The target is a DUF2171 domain-containing protein from Thermaceae, possibly a single domain of it.

Target sequence: MHWQTIDQYEDFQLGTEIVWLSSDGVLRGSISEMAQSPEGTVFWLSCAPFWVKPEAVRHAAAHWKASSFSQPPTHP

Starting minibinder sequence: NAILRRFVRRAERMIEYLTTPSEAAFEAIRHQLALTEDYVRSTYGDRIDTGELERLFREHIAQLEARFRALQ

The two are predicted to dock like this:
Amino acid sequence: MHWQTIDQYEDFQLGTEIVWLSSDGVLRGSISEMAQSPEGTVFWLSCAPFWVKPEAVRHAAAHWKASSFSQPPTHP
Amino acid sequence: NAILRRFVRRAERMIEYLTTPSEAAFEAIRHQLALTEDYVRSTYGDRIDTGELERLFREHIAQLEARFRALQ
């Protein structure tokens, strides 16, 4: 297998704060590593125990804007 | 070796993710372990003992298999 470590993909880079849209819910974290694998681009997130695909991730700032708009908190 | 310890801890966390008797979940996690070993070999192979890498990941595959059996 050939892997190629990368430091940027689309609007993501190492250290970008993200949310991971997992089957068990939405988890916050950061991008620890990024690579092109034989199976495509993958990210290693601080909040995930395995490689995830970029389409399963969102910028944390963008996610917070959408969440805040739809779901006002009673108290923080 | 700090590199090997980091990825061994990641492998341990992957195994803990298997909480159901699902063969699909088992296969997905086994694939993740294989991907991770290949990543470490490709990226850090000149800075680690690759024989030790292979031995450690083989041991973690065996642990995953034992966990899958225990969930049956």
């Amino acid at each position: 297998m050939h892997w190629q470590t990368i430091d940027q993909y689309e609007d993501f880079q190492l250290g970008t704060e993200i949310v991971w849209l997992s089957s068990d819910g939405v988890l916050r974290g950061s991008i620890s590593e990024m690579a092109q694998s034989p199976e495509g681009t993958v990210f290693w997130l601080s909040c995930a125990p395995f490689w995830v695909k970029p389409e399963a991730v969102r910028h944390a700032a963008a996610h917070w804007k959408a969440s805040s708009f739809s779901q006002p908190p009673t108290h923080p | 070796n700090a590199i090997l310890r980091r990825f061994v801890r990641r492998a341990e966390r992957m195994i803990e993710y298997l909480t159901t008797p699902s063969e699909a979940a088992f296969e997905a996690i086994r694939h993740q372990l294989a991907l991770t070993e290949d990543y470490v070999r490709s990226t850090y192979g000149d800075r680690i003992d690759t024989g030790e890498l292979e031995r450690l990941f083989r041991e973690h595959i065996a642990q995953l298999e034992a966990r899958f059996r225990a969930l049956q």

Nothing here rests on a binding measurement; every structure and outcome is a computed prediction.

## Variant 1: R13K

R13K, in the binder's first helix, leaves the ranking essentially unchanged. Arg13 only grazes the target's Pro49, and the lysine does the same. Exchanging one long, positively charged side chain for another seems to matter little where there is so little contact. The starting sequence remains the working design.

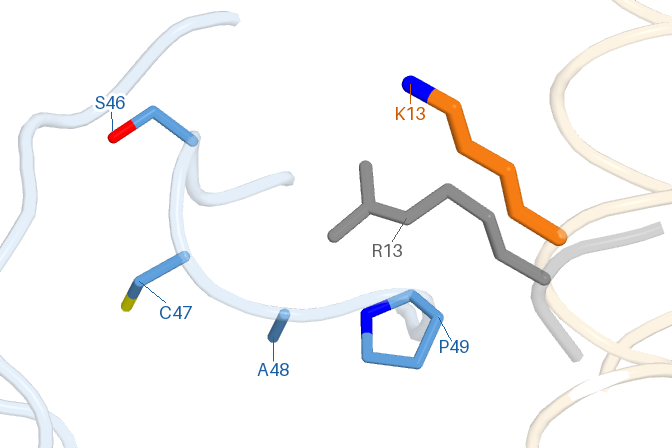
R13K near target Ser46 to Pro49, with the old side chain in gray, the new one in orange and target residues in blue. In every panel, a dashed line is a polar contact in that particular model; the text goes by what most predictions agree on, which may be fewer bonds.

## Variant 2: Y39F

Y39F takes the hydroxyl off a ring in the second helix, and the predicted effect is neutral. Tyr39 lies against the target's Trp3, Glu33 and Trp51; phenylalanine keeps these neighbours and also reaches Thr5 and Ala35. The hydroxyl appears dispensable in this pose, but the extra packing brings no clear gain, and the change is not kept.

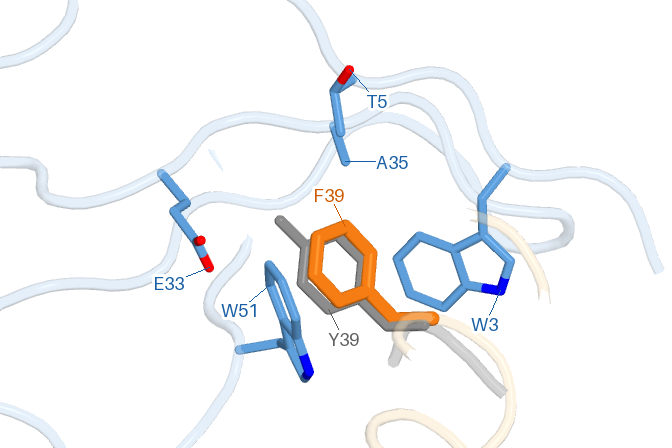
Y39F among target Trp3, Thr5, Glu33, Ala35 and Trp51.

## Variant 3: L35A and Y39R

L35A and Y39R, a turn apart on the second helix, together rank far worse. In the working design both positions rest on the target's Trp3, whereas the variant cannot be placed reliably on the target. Shortening the leucine while replacing a ring with a charged chain may remove too much nonpolar surface, though this pair alone cannot tell us which change is responsible.

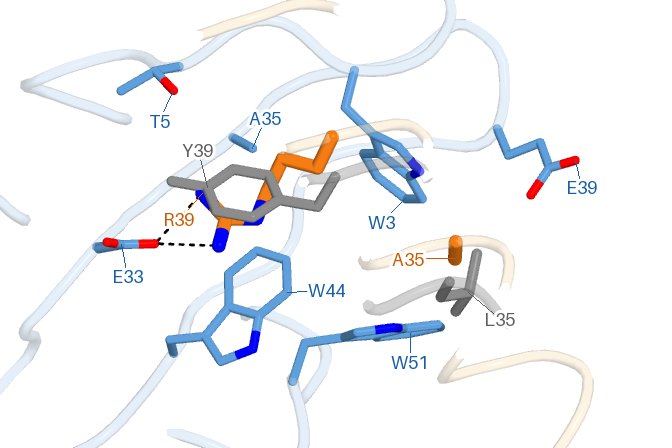
L35A and Y39R, with target residues including Trp3, Glu33 and Trp51.

## Variant 4: R10L and L35M

Combining R10L in the first helix with L35M in the second is disfavored by the calculation. Arg10 forms a salt bridge with the target's Glu33 and lies against its Trp44. Leucine still meets Trp44 and adds target Pro49, but cannot pair with a carboxylate. Met35 keeps target Trp3 and extends to Trp51. The lost salt bridge is a plausible cause, although the methionine may contribute.

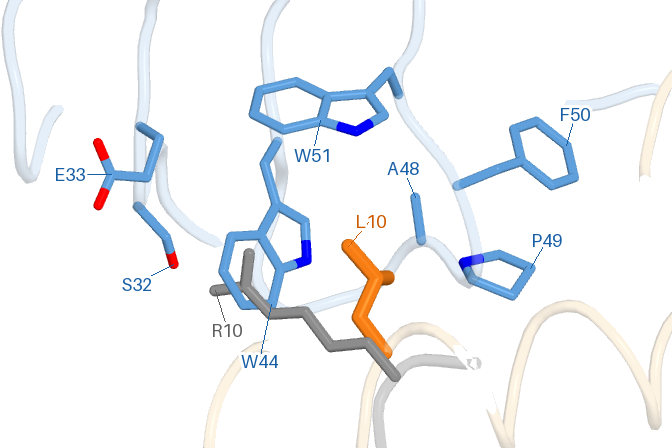
R10L, with target residues including Glu33, Trp44 and Pro49.

## Variant 5: L35E

With L35E in the second helix, the modelled interface deteriorates. The glutamate still touches the target's Trp3, as leucine does, and reaches Met1, but it puts a negative charge close to target Glu39. The hydrogen bonds from binder His31 to that Glu39 and from binder Thr36 to target Trp51 both disappear. Repulsion between the carboxylates is a likely reason.

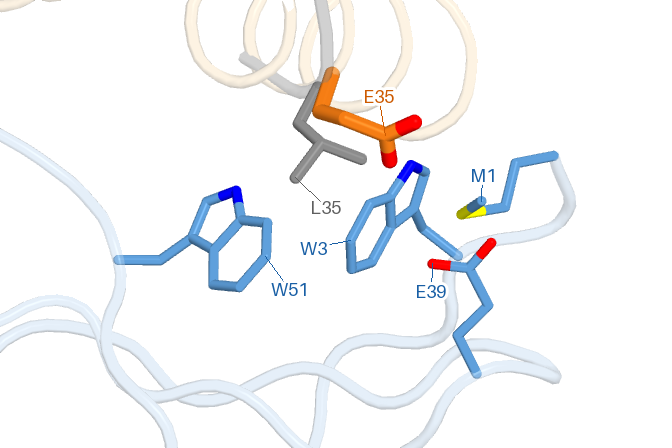
L35E beside target Met1, Trp3, Glu39 and Trp51.

## Variant 6: L35G

L35G removes the same side chain altogether and comes out ahead in the prediction. The leucine's contact with target Trp3 is gone, and glycine merely brushes Trp51. Meanwhile the first helix engages differently: binder Phe7 takes over from Met14 against target Trp44, and binder Arg10 trades its salt bridge to target Glu33 for hydrogen bonds to Ser32 and the Leu45 backbone.

Glycine usually costs a helix stability, so the benefit may come from letting the binder settle into another fit. L35G enters the working design.

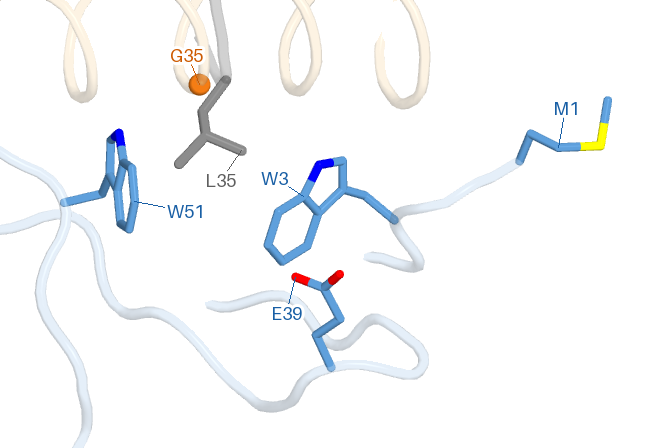
L35G beside target Met1, Trp3, Glu39 and Trp51.

## Variant 7: Y39R

Adding Y39R to the Gly35 design has a strongly negative predicted effect. Here Tyr39 sits against the target's Trp3, Ala35 and Trp44 and hydrogen-bonds to Glu33. With arginine, no dependable arrangement of the complex emerges. Perhaps, with no side chain a turn away at position 35, the second helix relies heavily on the ring for packing.

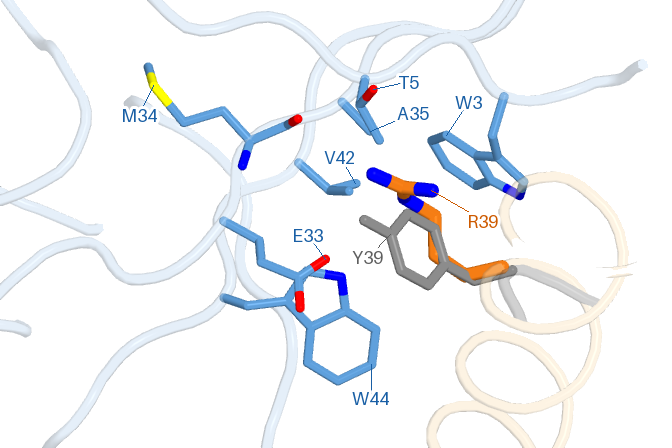
Y39R laid onto the earlier design's pose, near target Trp3, Glu33, Ala35 and Trp44.

## Variant 8: M14I and D38E

M14I in the first helix, paired with D38E in the second, ranks far worse. Isoleucine keeps the methionine's contacts with target Pro49 and Phe50, and Glu38 leans on target Trp3, which the aspartate hardly reaches. The losses lie elsewhere: binder Phe7 leaves target Trp44, and binder Arg10 loses its hydrogen bonds to the target backbone at Leu45 and Ala48. Either change could be unseating the first helix, and neither is kept.

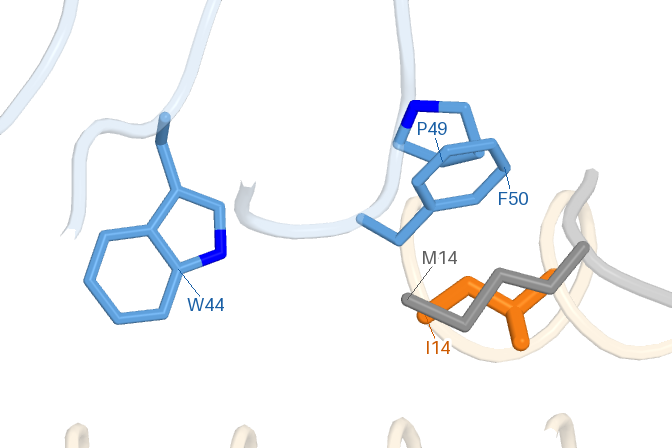
M14I next to target Trp44, Pro49 and Phe50.

## Variant 9: G35L and Y39R

G35L and Y39R together, both on the second helix, are favored by the calculation. The restored leucine covers the target's Trp3 and Trp51. Where tyrosine offers target Glu33 a hydrogen bond, Arg39 makes a salt bridge, while also hydrogen-bonding to Thr5 and lying along Trp3 and Trp51. Arginine suits such a site, with a hydrocarbon stem for the rings and a charged tip for the polar groups. Binder Arg10, Met14 and His31 regain target Glu33, Trp44 and Glu39, respectively.

This becomes the working design. It differs from variants 3 and 7 only at position 35, so Arg39 appears to need support from leucine that alanine and glycine cannot give.

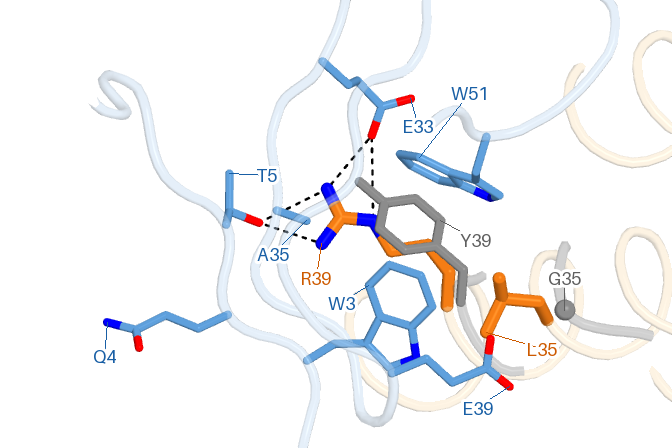
G35L and Y39R, with target residues including Trp3, Thr5, Glu33 and Trp51.

## Variant 10: R39V

R39V comes out far behind the new working design in the prediction. Valine still touches the target's Trp3 and Trp51 and adds Ala35, but it can make neither the salt bridge to Glu33 nor the hydrogen bond to Thr5. Binder His31 and Asp38 also lose their hydrogen bonds to the target. Nonpolar contact alone seems a poor substitute for what arginine does here.

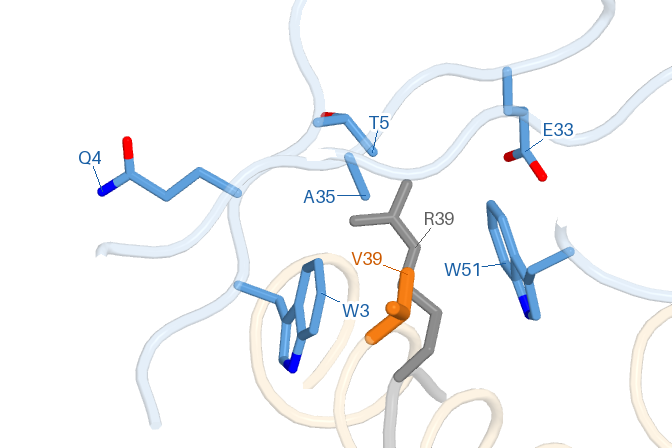
R39V, with target residues including Trp3, Thr5, Glu33 and Trp51.

## Variant 11: T20S and R41M

T20S, in a binder loop, and R41M, in the second helix, have a negative predicted effect together. Neither position holds a consistent contact with the target, before or after. Elsewhere, binder His31, Leu35 and Ser42 lose touch with target Glu39, Trp51 and Trp3, respectively. The effect is presumably indirect, and the contacts do not show how it arises.

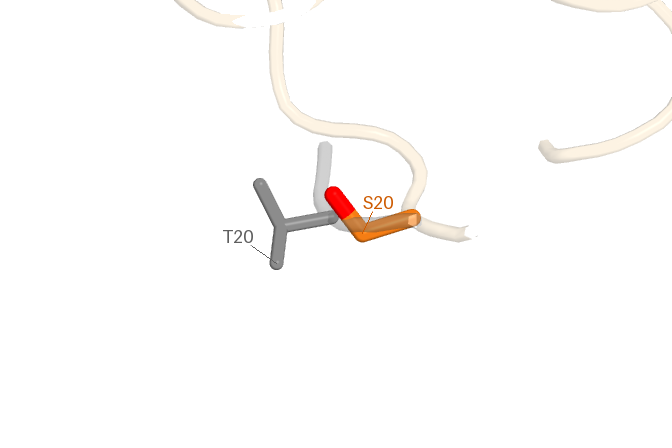
T20S, with no target residue near enough to be drawn.

## Variant 12: Y17F

The modelled interface deteriorates sharply with Y17F, in the first helix. Both rings rest on the target's Pro49 and Phe50, but only tyrosine can hydrogen-bond to Asp24. Further away, the salt bridge between binder Arg6 and target Glu33 is among the contacts lost. Since only a hydroxyl is removed, its bond probably helps hold the helix in register. The same substitution is neutral at position 39 in variant 2, so a hydroxyl's value depends on its surroundings.

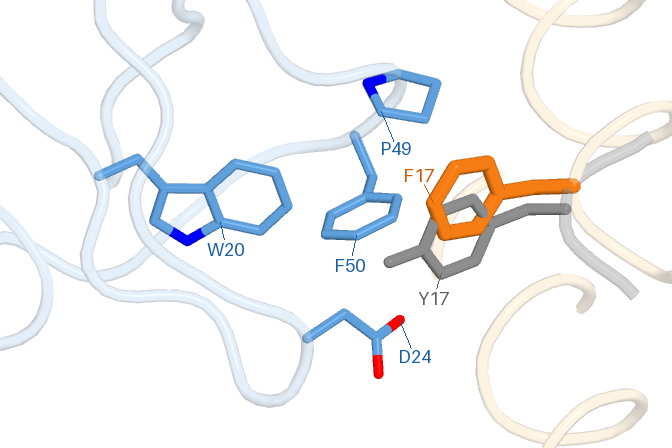
Y17F among target Trp20, Asp24, Pro49 and Phe50.

## Variant 13: H31Y

H31Y, on the second helix, ranks worse. Histidine and tyrosine each hydrogen-bond to the target's Glu39, and nothing else shifts, so the contacts leave the result unexplained. The longer side chain may simply make that bond with less comfortable geometry. His31 stays.

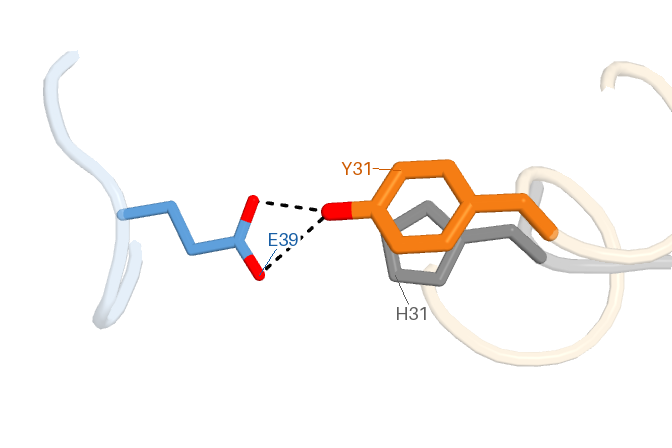
H31Y opposite target Glu39.

## Variant 14: D38E and I61E

The calculation strongly disfavors D38E in the second helix combined with I61E in the third. Asp38 hydrogen-bonds to the target's Trp3; the longer glutamate lies against Met1 and Trp3 without that bond. Position 61 has no lasting contact with the target in either form, but replacing isoleucine with a charge could disturb packing between the binder's own helices. The two possible costs cannot be separated here.

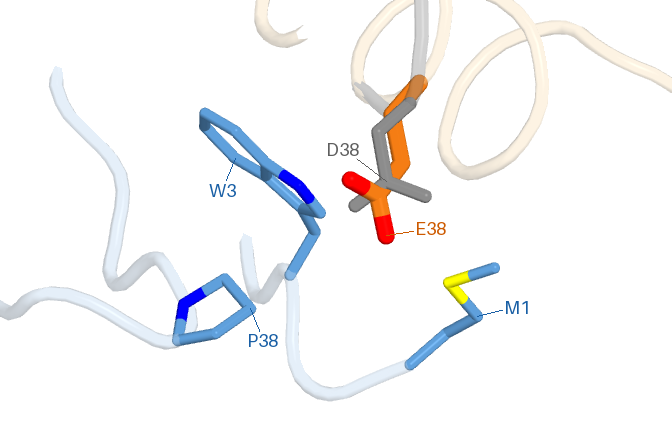
D38E near target Met1, Trp3 and Pro38.

## Variant 15: R39W and S42Q

R39W and S42Q enlarge two side chains on the second helix, and the variant ranks far worse. Trp39 contacts the target's Trp3, Glu33, Trp44 and Trp51 but lacks the arginine's salt bridge and hydrogen bond. Gln42 keeps the serine's contact with target Trp3 and adds a hydrogen bond to its backbone. Binder Arg10 also loses its salt bridge to target Glu33, so reduced charge pairing around that glutamate is a reasonable suspect.

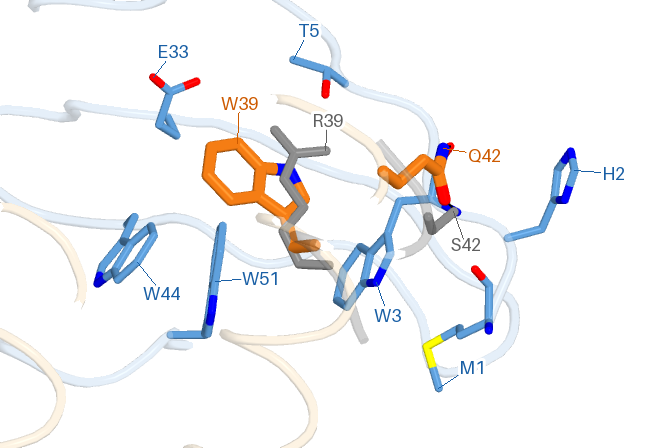
R39W and S42Q, with target residues including Trp3, Glu33, Trp44 and Trp51.

## Variant 16: R13K and T43L

For R13K in the first helix with T43L in the second, the predicted effect is strongly negative. In this working design Arg13 rests on target Pro49, which lysine only skims. Leu43 presses on target Trp3, Gln4 and Thr5, where threonine makes little contact, while binder Leu35 loses target Trp3 and binder Gln32 no longer packs against target Trp51.

The bulkier residue may be levering the second helix out of place. R13K is neutral in variant 1, but that is a different background and does not clear it here.

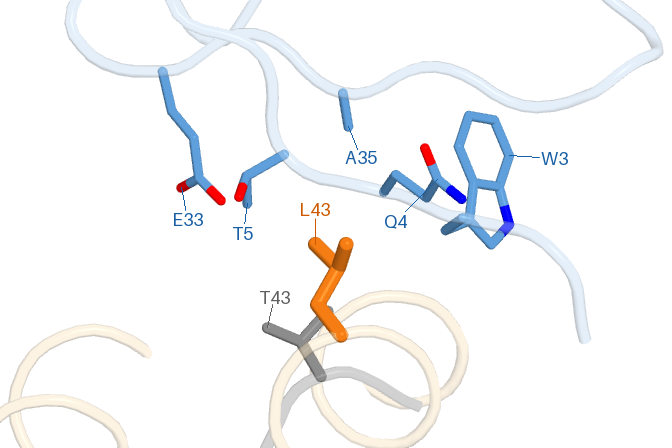
T43L, with target residues including Trp3, Gln4 and Thr5.

## Variant 17: S42Q

S42Q on its own comes out level with the working design in the prediction. Like serine, glutamine touches the target's Trp3, and it adds contact with His2 and a hydrogen bond to the Trp3 backbone. These additions near the end of the target chain bring no evident benefit, so Ser42 is retained. The result does point to R39W as the main liability in variant 15.

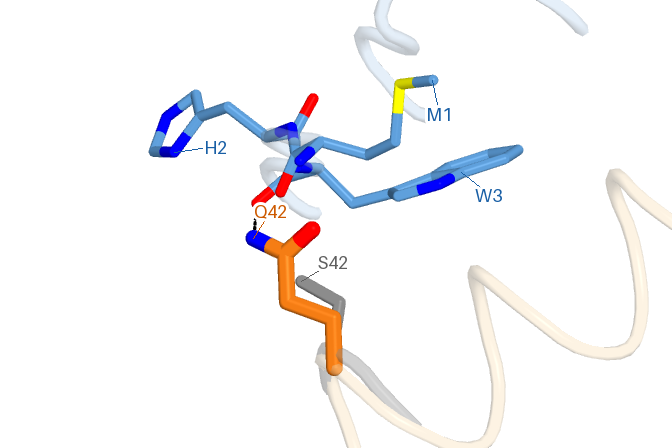
S42Q alongside target Met1, His2 and Trp3.

## Variant 18: R13Y and T36I

R13Y in the first helix and T36I in the second are heavily disfavored by the calculation. Beforehand, Arg13 lies on target Pro49 and Thr36 hydrogen-bonds to target Trp51; afterwards, the binder's placement is too uncertain to read contacts from. Isoleucine has no hydroxyl for that bond, and tyrosine might crowd the Pro49 loop, but neither change is tested alone.

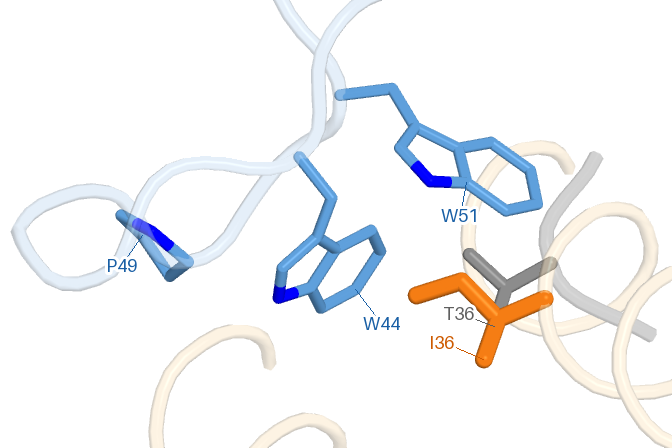
T36I near target Trp44, Pro49 and Trp51.

## Variant 19: D38V

D38V, in the second helix, falls far behind in the prediction. Valine's side chain cannot reproduce the aspartate's hydrogen bond to target Trp3, and the model finds no trustworthy position for the binder. This single change suggests that a short polar group matters here, although valine's modest helix propensity may also play a part.

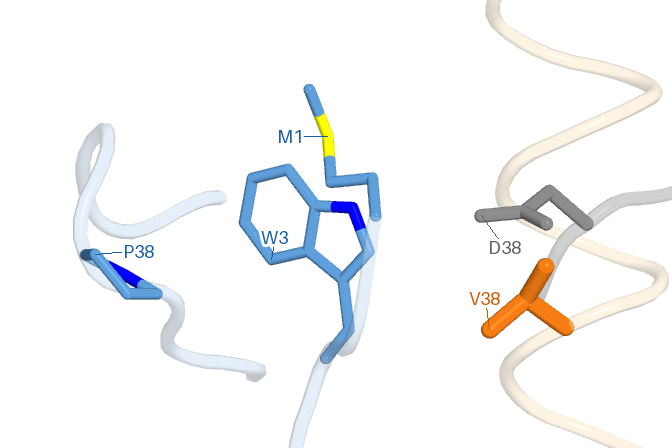
D38V near target Met1, Trp3 and Pro38.

## The final design

The best design overall is variant 9: NAILRRFVRRAERMIEYLTTPSEAAFEAIRHQLALTEDRVRSTYGDRIDTGELERLFREHIAQLEARFRALQ

Because L35G is later reversed, it differs from the start only by Y39R. It nevertheless ranks far better than the start, and its interface is predicted with confidence.

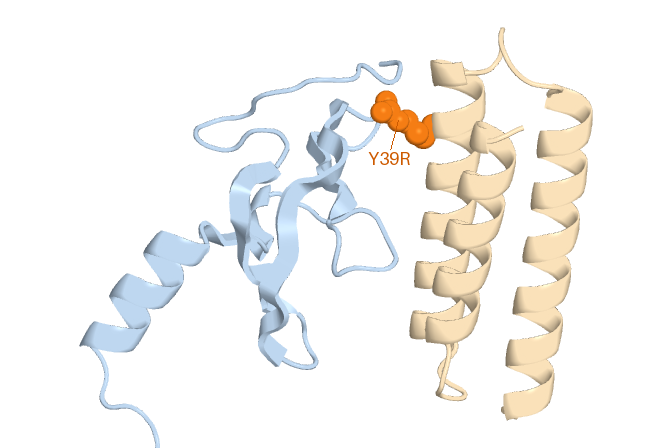
The whole final complex, with the target in pale blue, the binder in pale orange and the Y39R side chain as orange spheres.

## What this target wants from a binder

The predictions favor two helices that cover the target's Trp3, Trp44, Pro49, Phe50 and Trp51 while supplying partners for the acidic residues around them. Target Glu33 is the focus of the charge pairing, with salt bridges from binder Arg6, Arg10 and Arg39. Arginine is the best residue tried at position 39, provided leucine accompanies it at 35; glycine at 35 is favored only alongside Tyr39.

On the first helix, the favored design has tyrosine at 17, offering a ring to target Pro49 and Phe50 and a hydroxyl to Asp24, with long side chains at 13 and 14 against target Pro49 and Trp44. On the second, it uses polar residues of modest size: His31 for target Glu39, Gln32 and Thr36 for target Trp51, and Asp38 for target Trp3. Binder position 42 accepts serine or glutamine.

The calculations argue against a negative charge at binder position 35, a very small residue there next to Arg39, valine or tryptophan at 39, valine at 38, tyrosine at 31 and loss of the Tyr17 hydroxyl. Extra packing is no guarantee of a better ranking, and even changes outside the contact surface can carry a predicted cost.